Student: The target is a TetR family transcriptional regulator C-terminal domain-containing protein from Eggerthellaceae.

Target sequence: MKHAQSALDRFCVSLVAQMKADSLVDEKLDDRLEGARLHALLDGLTLQLLNDSSKKNQSFAEAVLRCHMATLVP

Starting antibody Fv, each chain numbered sequentially: VH: QVQLVQSGGGLVQPGGSLRVSCAASGFDLSKYTMDWVRQAPGKGFEWVGRSKGVFNSYTTEYAASVRGRFTISRHTSEDLLYLELNTVKTEDTAVYFCARVGLSYSGFFITSRYFDIWGQGTMVTVSS VL: DIQMTQSPSSVSASVGDRVIITCRASQGIVRRVAWYQQKPGRAPRLLIYDASKLHSGVPSRFSGRGSGTEFTLTINSLQPEDFATYYCQQSYTLPWTFGGGTKVEIK

Folding the sequences together gives this model.
Amino acid sequence: MKHAQSALDRFCVSLVAQMKADSLVDEKLDDRLEGARLHALLDGLTLQLLNDSSKKNQSFAEAVLRCHMATLVP
Amino acid sequence: QVQLVQSGGGLVQPGGSLRVSCAASGFDLSKYTMDWVRQAPGKGFEWVGRSKGVFNSYTTEYAASVRGRFTISRHTSEDLLYLELNTVKTEDTAVYFCARVGLSYSGFFITSRYFDIWGQGTMVTVSS
Amino acid sequence: DIQMTQSPSSVSASVGDRVIITCRASQGIVRRVAWYQQKPGRAPRLLIYDASKLHSGVPSRFSGRGSGTEFTLTINSLQPEDFATYYCQQSYTLPWTFGGGTKVEIK
Repeated sequence: MKHAQSALDRFCVSLVAQMKADSLVDEKLDDRLEGARLHALLDGLTLQLLNDSSKKNQSFAEAVLRCHMATLVP
Repeated sequence: QVQLVQSGGGLVQPGGSLRVSCAASGFDLSKYTMDWVRQAPGKGFEWVGRSKGVFNSYTTEYAASVRGRFTISRHTSEDLLYLELNTVKTEDTAVYFCARVGLSYSGFFITSRYFDIWGQGTMVTVSS
Repeated sequence: DIQMTQSPSSVSASVGDRVIITCRASQGIVRRVAWYQQKPGRAPRLLIYDASKLHSGVPSRFSGRGSGTEFTLTINSLQPEDFATYYCQQSYTLPWTFGGGTKVEIK
């Protein structure tokens, strides 16, 4: 658990850094903070979908993630 | 039906102040980034600034030409967006448009953004 | 700032003609271009976003293409209602910038 969470946290941090380098998100973002936010969001969405994996909840989880991504752009 | 209806504007002396309003209907204004764009008579467009939506705490950003002089704000409950022009100059003479920002996605990544809904425009004339 | 250089500045064309408008960016902007139509005294109307995607309700005679630094808007069979000025806009970096416009005159 702790090793998997640490690896996923580092992956999310590096993903934010790569998105900044590709001009997909605001270059002013803090990689560690936004990586941690993304990691926490993905954990939360995963937990919700494990409890109820209906098509409705899958669509809502996608909408939540898109909403989050929209907050990261300049 | 989704629309933006503007009001305010008019004539103002250099150094004066003026407010332009933008009323949204048919959508939740709080969820959208909203931009102000201006067009001087016979000229093209210049981006003025923007107010992000509620998920970014309505934070604002301004073009260098107006930073420190113009303020973008919102009425929290009435779906209204404002542009306050302070310490105006003759160069600020233009039609001012509010515009809703749409986002284009590839998967979950935003690939571009564009102005999908425009207000009708409000003329601001700065003259002695 | 990213400069958007639009050409031609004006074109006279007959109904049914094919019109091509070009926009060049001062640096690579991937596909982050939108095209707008503006009639005199009116607000602009979105035509194309993401370089090539047709906005809802826009006639299929309008098309866009390009990536990197060069982008085009094509009107395949010009109609009387297409008399307007057309603008490109980049959304790669702030400040958002527009081309100088292309006035299409029906003649």

Tutor: Every structure and binding effect discussed here is computed, not measured.

Student: What does VH I110V do? In CDR-H3, I110 rests against target M69 and V73.

Tutor: Computed binding goes up, so this mutant becomes the reference. Valine keeps V73 but loses M69. The shorter side chain may fit more comfortably, though the contacts don't explain the gain.

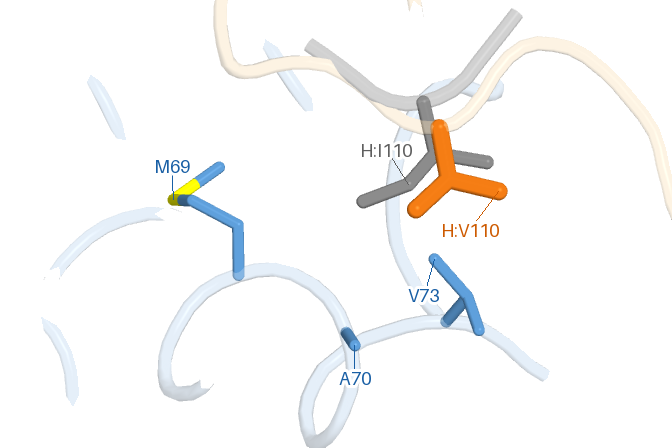
VH I110V beside target M69, A70 and V73, with the old side chain gray, the new one orange and target residues blue. Each close-up shows one of several predicted models, with close polar atoms joined by dashes; the description keeps to bonds found in a majority of the models.

Student: Next is VH F108I with VL L94R. F108 lies on the target's helical E62, L65 and R66; L94, in CDR-L3, has no stable contact.

Tutor: The predicted effect is positive, and both carry forward. I108 meets target L65 and M69, while R94 forms salt bridges with target D26 and E27 and touches P74. VH F109 also shifts from target L24 to L15. Charge pairing and a better hydrophobic fit are both plausible, but neither is isolated.

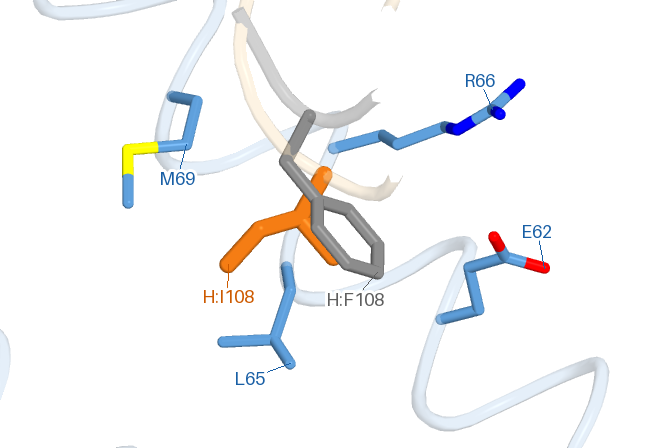
VH F108I with target E62, L65, R66 and M69.

Student: And VH F55W/G107W? F55, in CDR-H2, touches target C67, and G107's backbone hydrogen-bonds to target R66.

Tutor: Computed binding is essentially unchanged, so the reference stays. W55 loses C67 and only grazes target T71; W107 keeps the backbone bond and reaches target E62. Loss and gain may cancel.

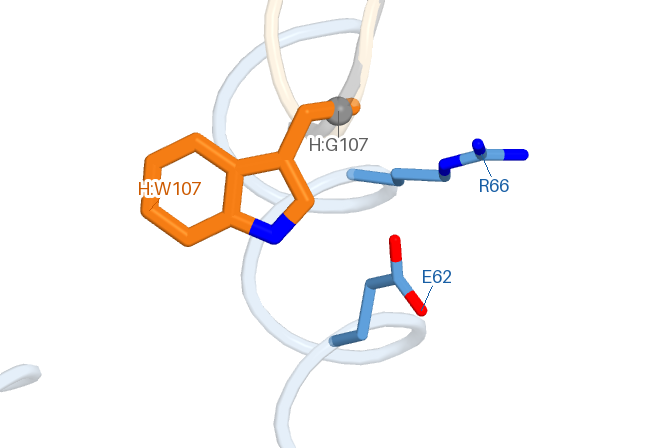
VH G107W with target E62 and R66.

Student: What about VH F109Y with VL Y92G? F109 sits against target L15, M19 and M69, and Y92 against target S23.

Tutor: This mutant is inferior by the score. Y109 loses L15, and G92 hardly reaches S23. A hydroxyl may suit that hydrophobic patch poorly, or the missing VL ring may be the cost.

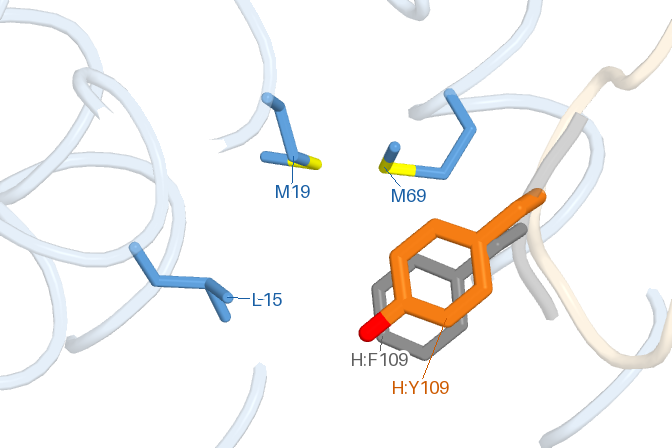
VH F109Y with target L15, M19 and M69.

Student: Now VH L103I with VL R32I. L103 touches target A70; R32, in CDR-L1, hydrogen-bonds to the backbone of target D22 and S23 and leans on L24.

Tutor: The predicted effect is neutral, and neither is kept. I103 only brushes A70 and I32 loses steady contact, while VH R113 gains a hydrogen bond to target P74. R32's bonds seem dispensable here.

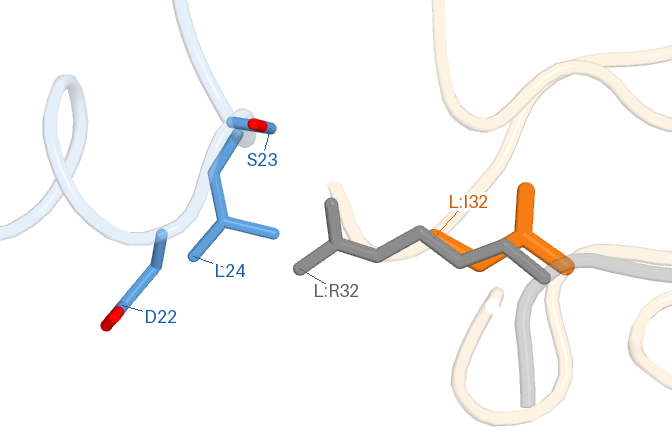
VL R32I with target D22, S23 and L24.

Student: How does VH R50M/Y105D fare? R50 hydrogen-bonds to the backbone of target P74. Y105 lies along target R66 and bonds to its backbone.

Tutor: Computed binding goes down sharply, and no reliable bound structure emerges. Aspartate might seem a natural partner for arginine, but losing the ring could matter more. R50M may share the blame.

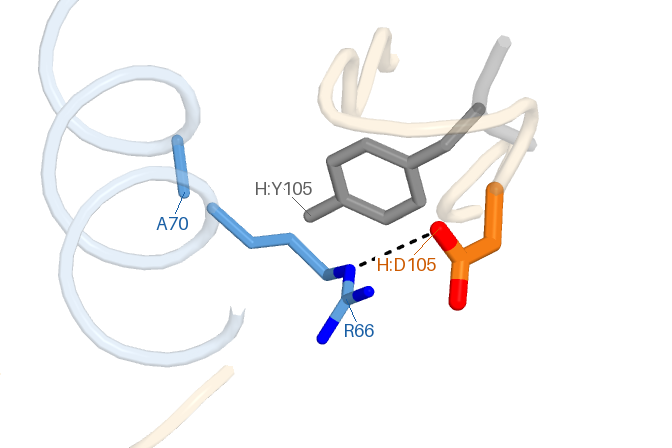
VH Y105D with target R66 and A70.

Student: And VH Y105R alone, replacing that same ring on target R66?

Tutor: It is computed to be unfavorable. R105 scarcely meets R66, and VH contacts with target C67, A70 and T71 loosen as others form. Lost ring packing and repulsion between arginines are likely reasons.

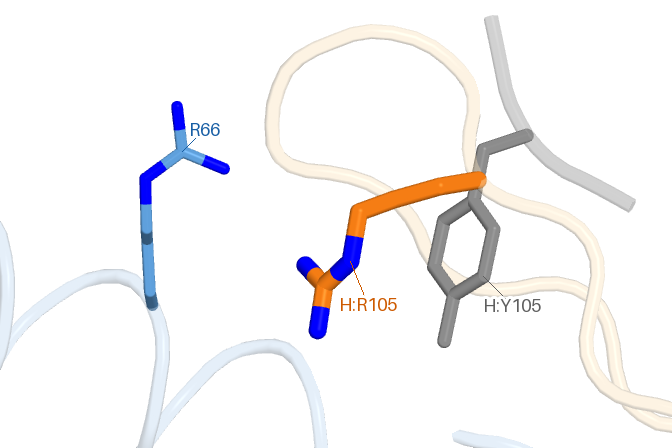
VH Y105R with target R66, the old binder overlaid on the new pose.

Student: What of VH R50Y/N56H? R50 bonds to target P74, while N56 touches target T71 and hydrogen-bonds to its backbone.

Tutor: The pair is expected to hurt. H56 preserves the T71 contacts, but Y50 merely rests on P74, and contacts elsewhere with target L15, D22 and M69 disappear. The binder may be shifting to accommodate larger rings.

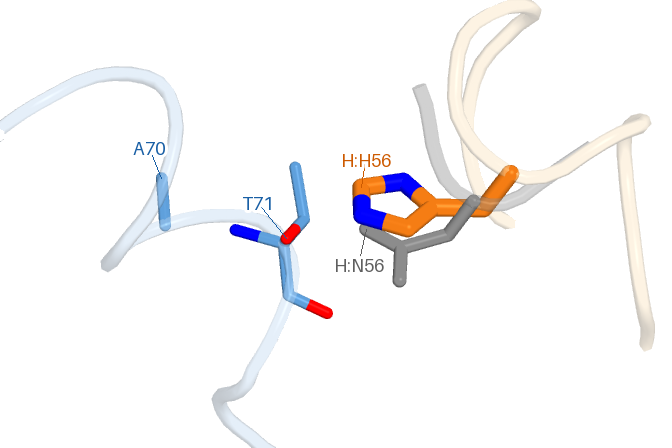
VH N56H with target A70 and T71.

Student: Then VH Y105F, where tyrosine has both packing and a hydrogen bond with target R66?

Tutor: This one is superior by the score and becomes the reference. F105 keeps the packing without the bond. The ring is probably what counts, and the hydroxyl may not repay the cost of shedding water.

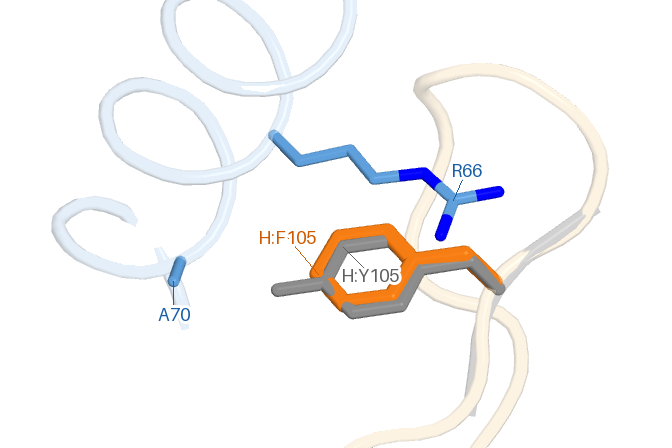
VH Y105F with target R66 and A70.

Student: Consider VH R113K with VL R94E. R113 skims target V73 and P74; R94 pairs with target D26 and E27 and touches P74.

Tutor: The predicted effect is negative. K113 contacts V73 and bonds to P74's backbone, but E94 loses the salt bridges. Placing an acid beside an acidic loop is the likelier culprit.

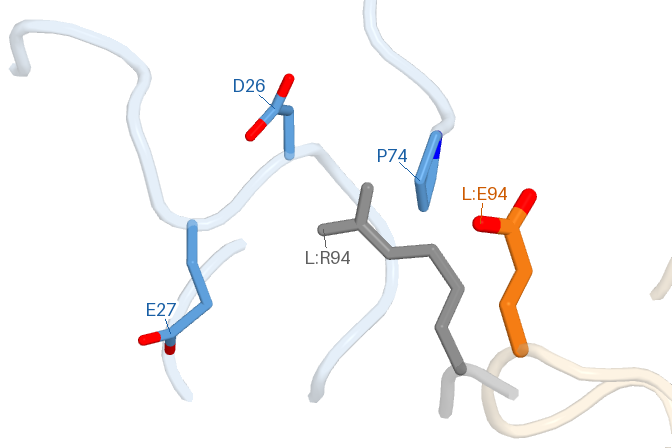
VL R94E with target D26, E27 and P74.

Student: And VH G107H/R113Y? G107 has its backbone bond to target R66, and R113 its light touch on target V73 and P74.

Tutor: Computed binding goes down. Yet H107 keeps the bond and Y113 sits more fully on V73 and P74, so the contacts don't account for the drop.

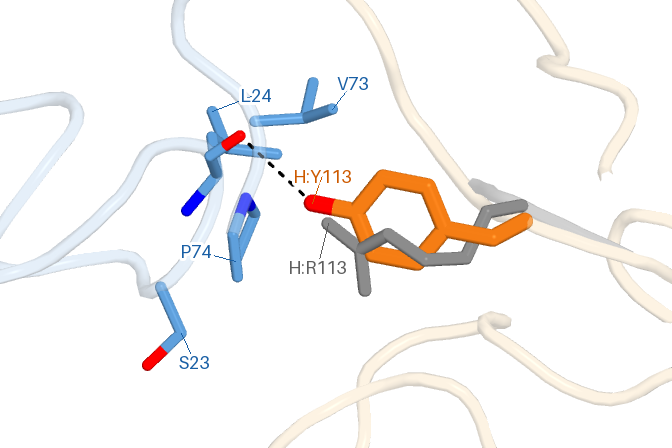
VH R113Y with target S23, L24, V73 and P74.

Student: What happens with VH L103D and VL R32L? L103 now touches target A70 and V73, and R32 holds the target's D22–L24 stretch.

Tutor: They are computed to be strongly unfavorable, leaving no dependable pose. Since the mutant containing VL R32I was tolerated, I suspect the charge at VH 103, facing a nonpolar surface.

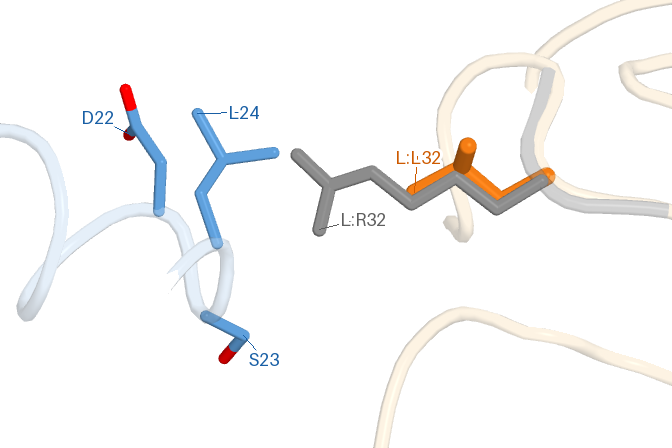
VL R32L with target D22, S23 and L24, the mutant overlaid on the earlier design's pose.

Student: How about VH S104Q with VL P95S? Neither old residue steadily touches the target.

Tutor: Together they are expected to help, and both join the reference. The new residues make no steady contact either, but VH K52 and R113 gain hydrogen bonds to target P74's backbone. The loops may settle differently, an indirect effect I can't assign to either mutation.

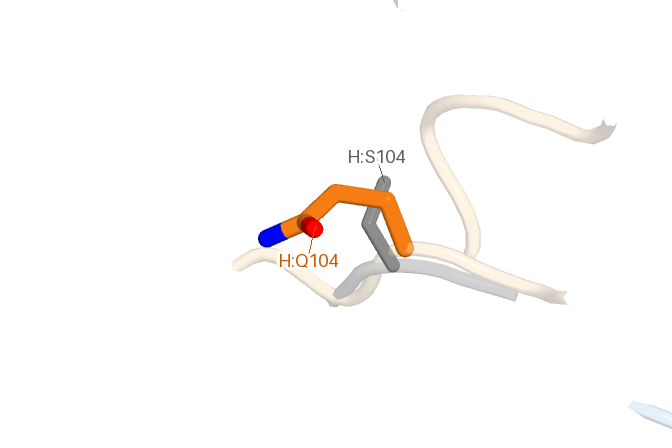
VH S104Q, with no target residue near enough to draw.

Student: Next, VH I108V/R113H. I108 contacts target L65 and M69; R113 lies against target V73 and P74, bonding to the latter.

Tutor: By the score, this mutant is inferior. V108 trades M69 for target R66, and H113 keeps only V73. Both may be too short for their former contacts.

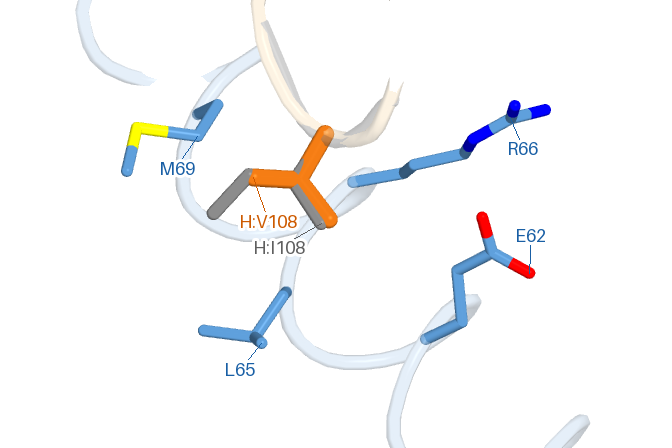
VH I108V with target E62, L65, R66 and M69.

Student: And VH R50E/F109M? R50 now just grazes target P74, while F109 covers target L15 and M19.

Tutor: The predicted effect is negative. M109 keeps M19 and reaches target L24 and M69 but loses L15. E50 stays peripheral, while VH R113 loses its bond to P74. An acid near the target's C-terminus could be responsible, as could the lost ring.

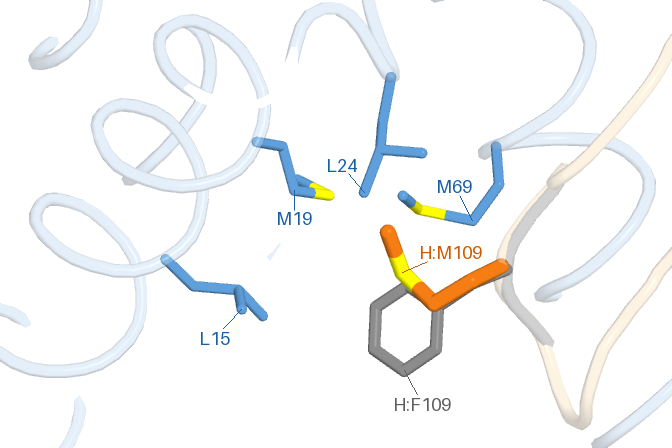
VH F109M with target L15, M19, L24 and M69.

Student: What does VH K52F do? K52 touches target P74 and hydrogen-bonds to the backbone of both V73 and P74.

Tutor: It is expected to hurt badly. F52 still touches P74 but cannot donate those bonds, and VL R94 loses its salt bridge to target E27. Lysine's charged amine probably anchors the end of the target chain.

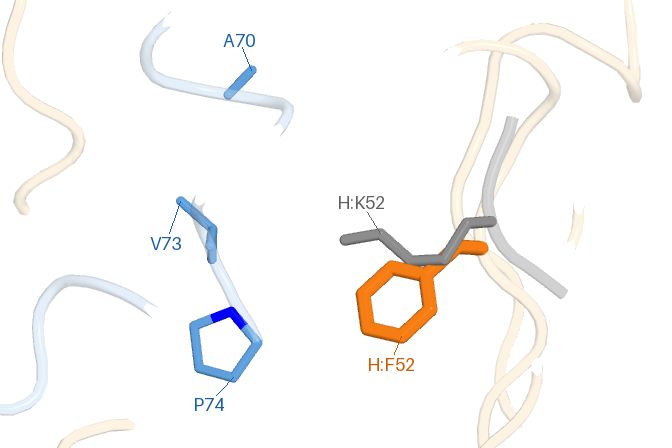
VH K52F with target A70, V73 and P74.

Student: And VH F105Q, changing the ring that rests on target R66?

Tutor: Computed binding goes down steeply, with no trustworthy pose. Even an uncharged polar replacement fares poorly, which again suggests that R66 favors an aromatic partner.

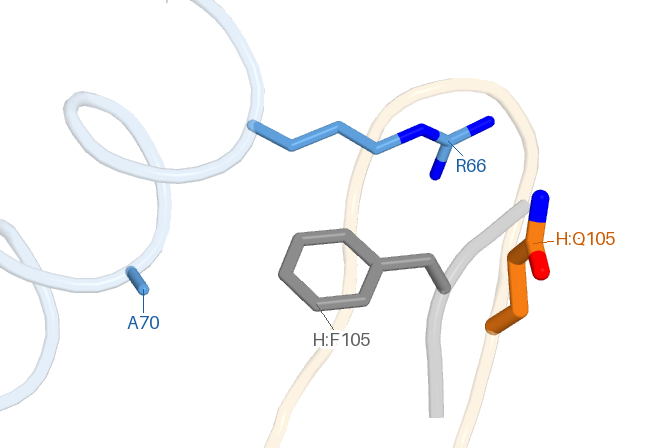
VH F105Q with target R66 and A70.

Student: Which design is best overall, and what does this target want?

Tutor: The best carries VH S104Q/Y105F/F108I/I110V and VL L94R/P95S. It is far superior to the start by the score, with a confidently predicted interface.

Final sequence: VH: QVQLVQSGGGLVQPGGSLRVSCAASGFDLSKYTMDWVRQAPGKGFEWVGRSKGVFNSYTTEYAASVRGRFTISRHTSEDLLYLELNTVKTEDTAVYFCARVGLQFSGIFVTSRYFDIWGQGTMVTVSS VL: DIQMTQSPSSVSASVGDRVIITCRASQGIVRRVAWYQQKPGRAPRLLIYDASKLHSGVPSRFSGRGSGTEFTLTINSLQPEDFATYYCQQSYTRSWTFGGGTKVEIK

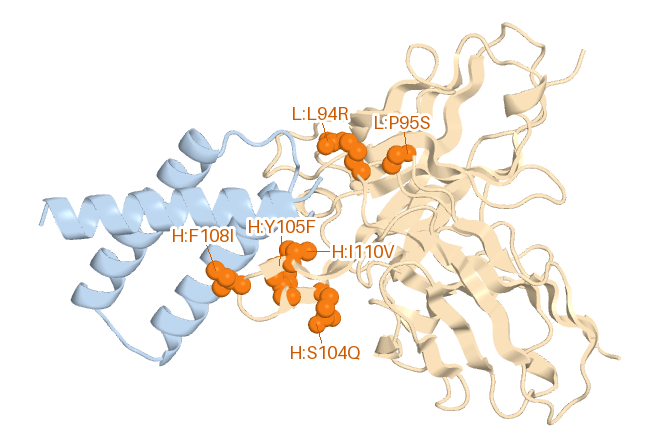
The final complex, with the target pale blue, the binder pale orange and side chains differing from the start as orange spheres.

Tutor: The predictions favor a hydrophobic CDR-H3 against the target's helices, with positive charges at the edges. Single mutations give the firmest lessons: phenylalanine at VH 105 on target R66, valine at VH 110 beside target V73, and lysine at VH 52 bonding to the backbone of target V73 and P74.

Paired mutations suggest, less certainly, isoleucine at VH 108 for target L65 and M69, phenylalanine at VH 109 for target L15 and M19, a nonpolar VH 103 for target A70, arginine at VH 113 near target P74, and arginine at VL 94 for target D26 and E27.

The predictions argue against replacing the VH 105 ring with a polar or charged side chain, or VH K52 with a nonpolar ring. More tentatively, avoid acids at VH 50, VH 103 and VL 94.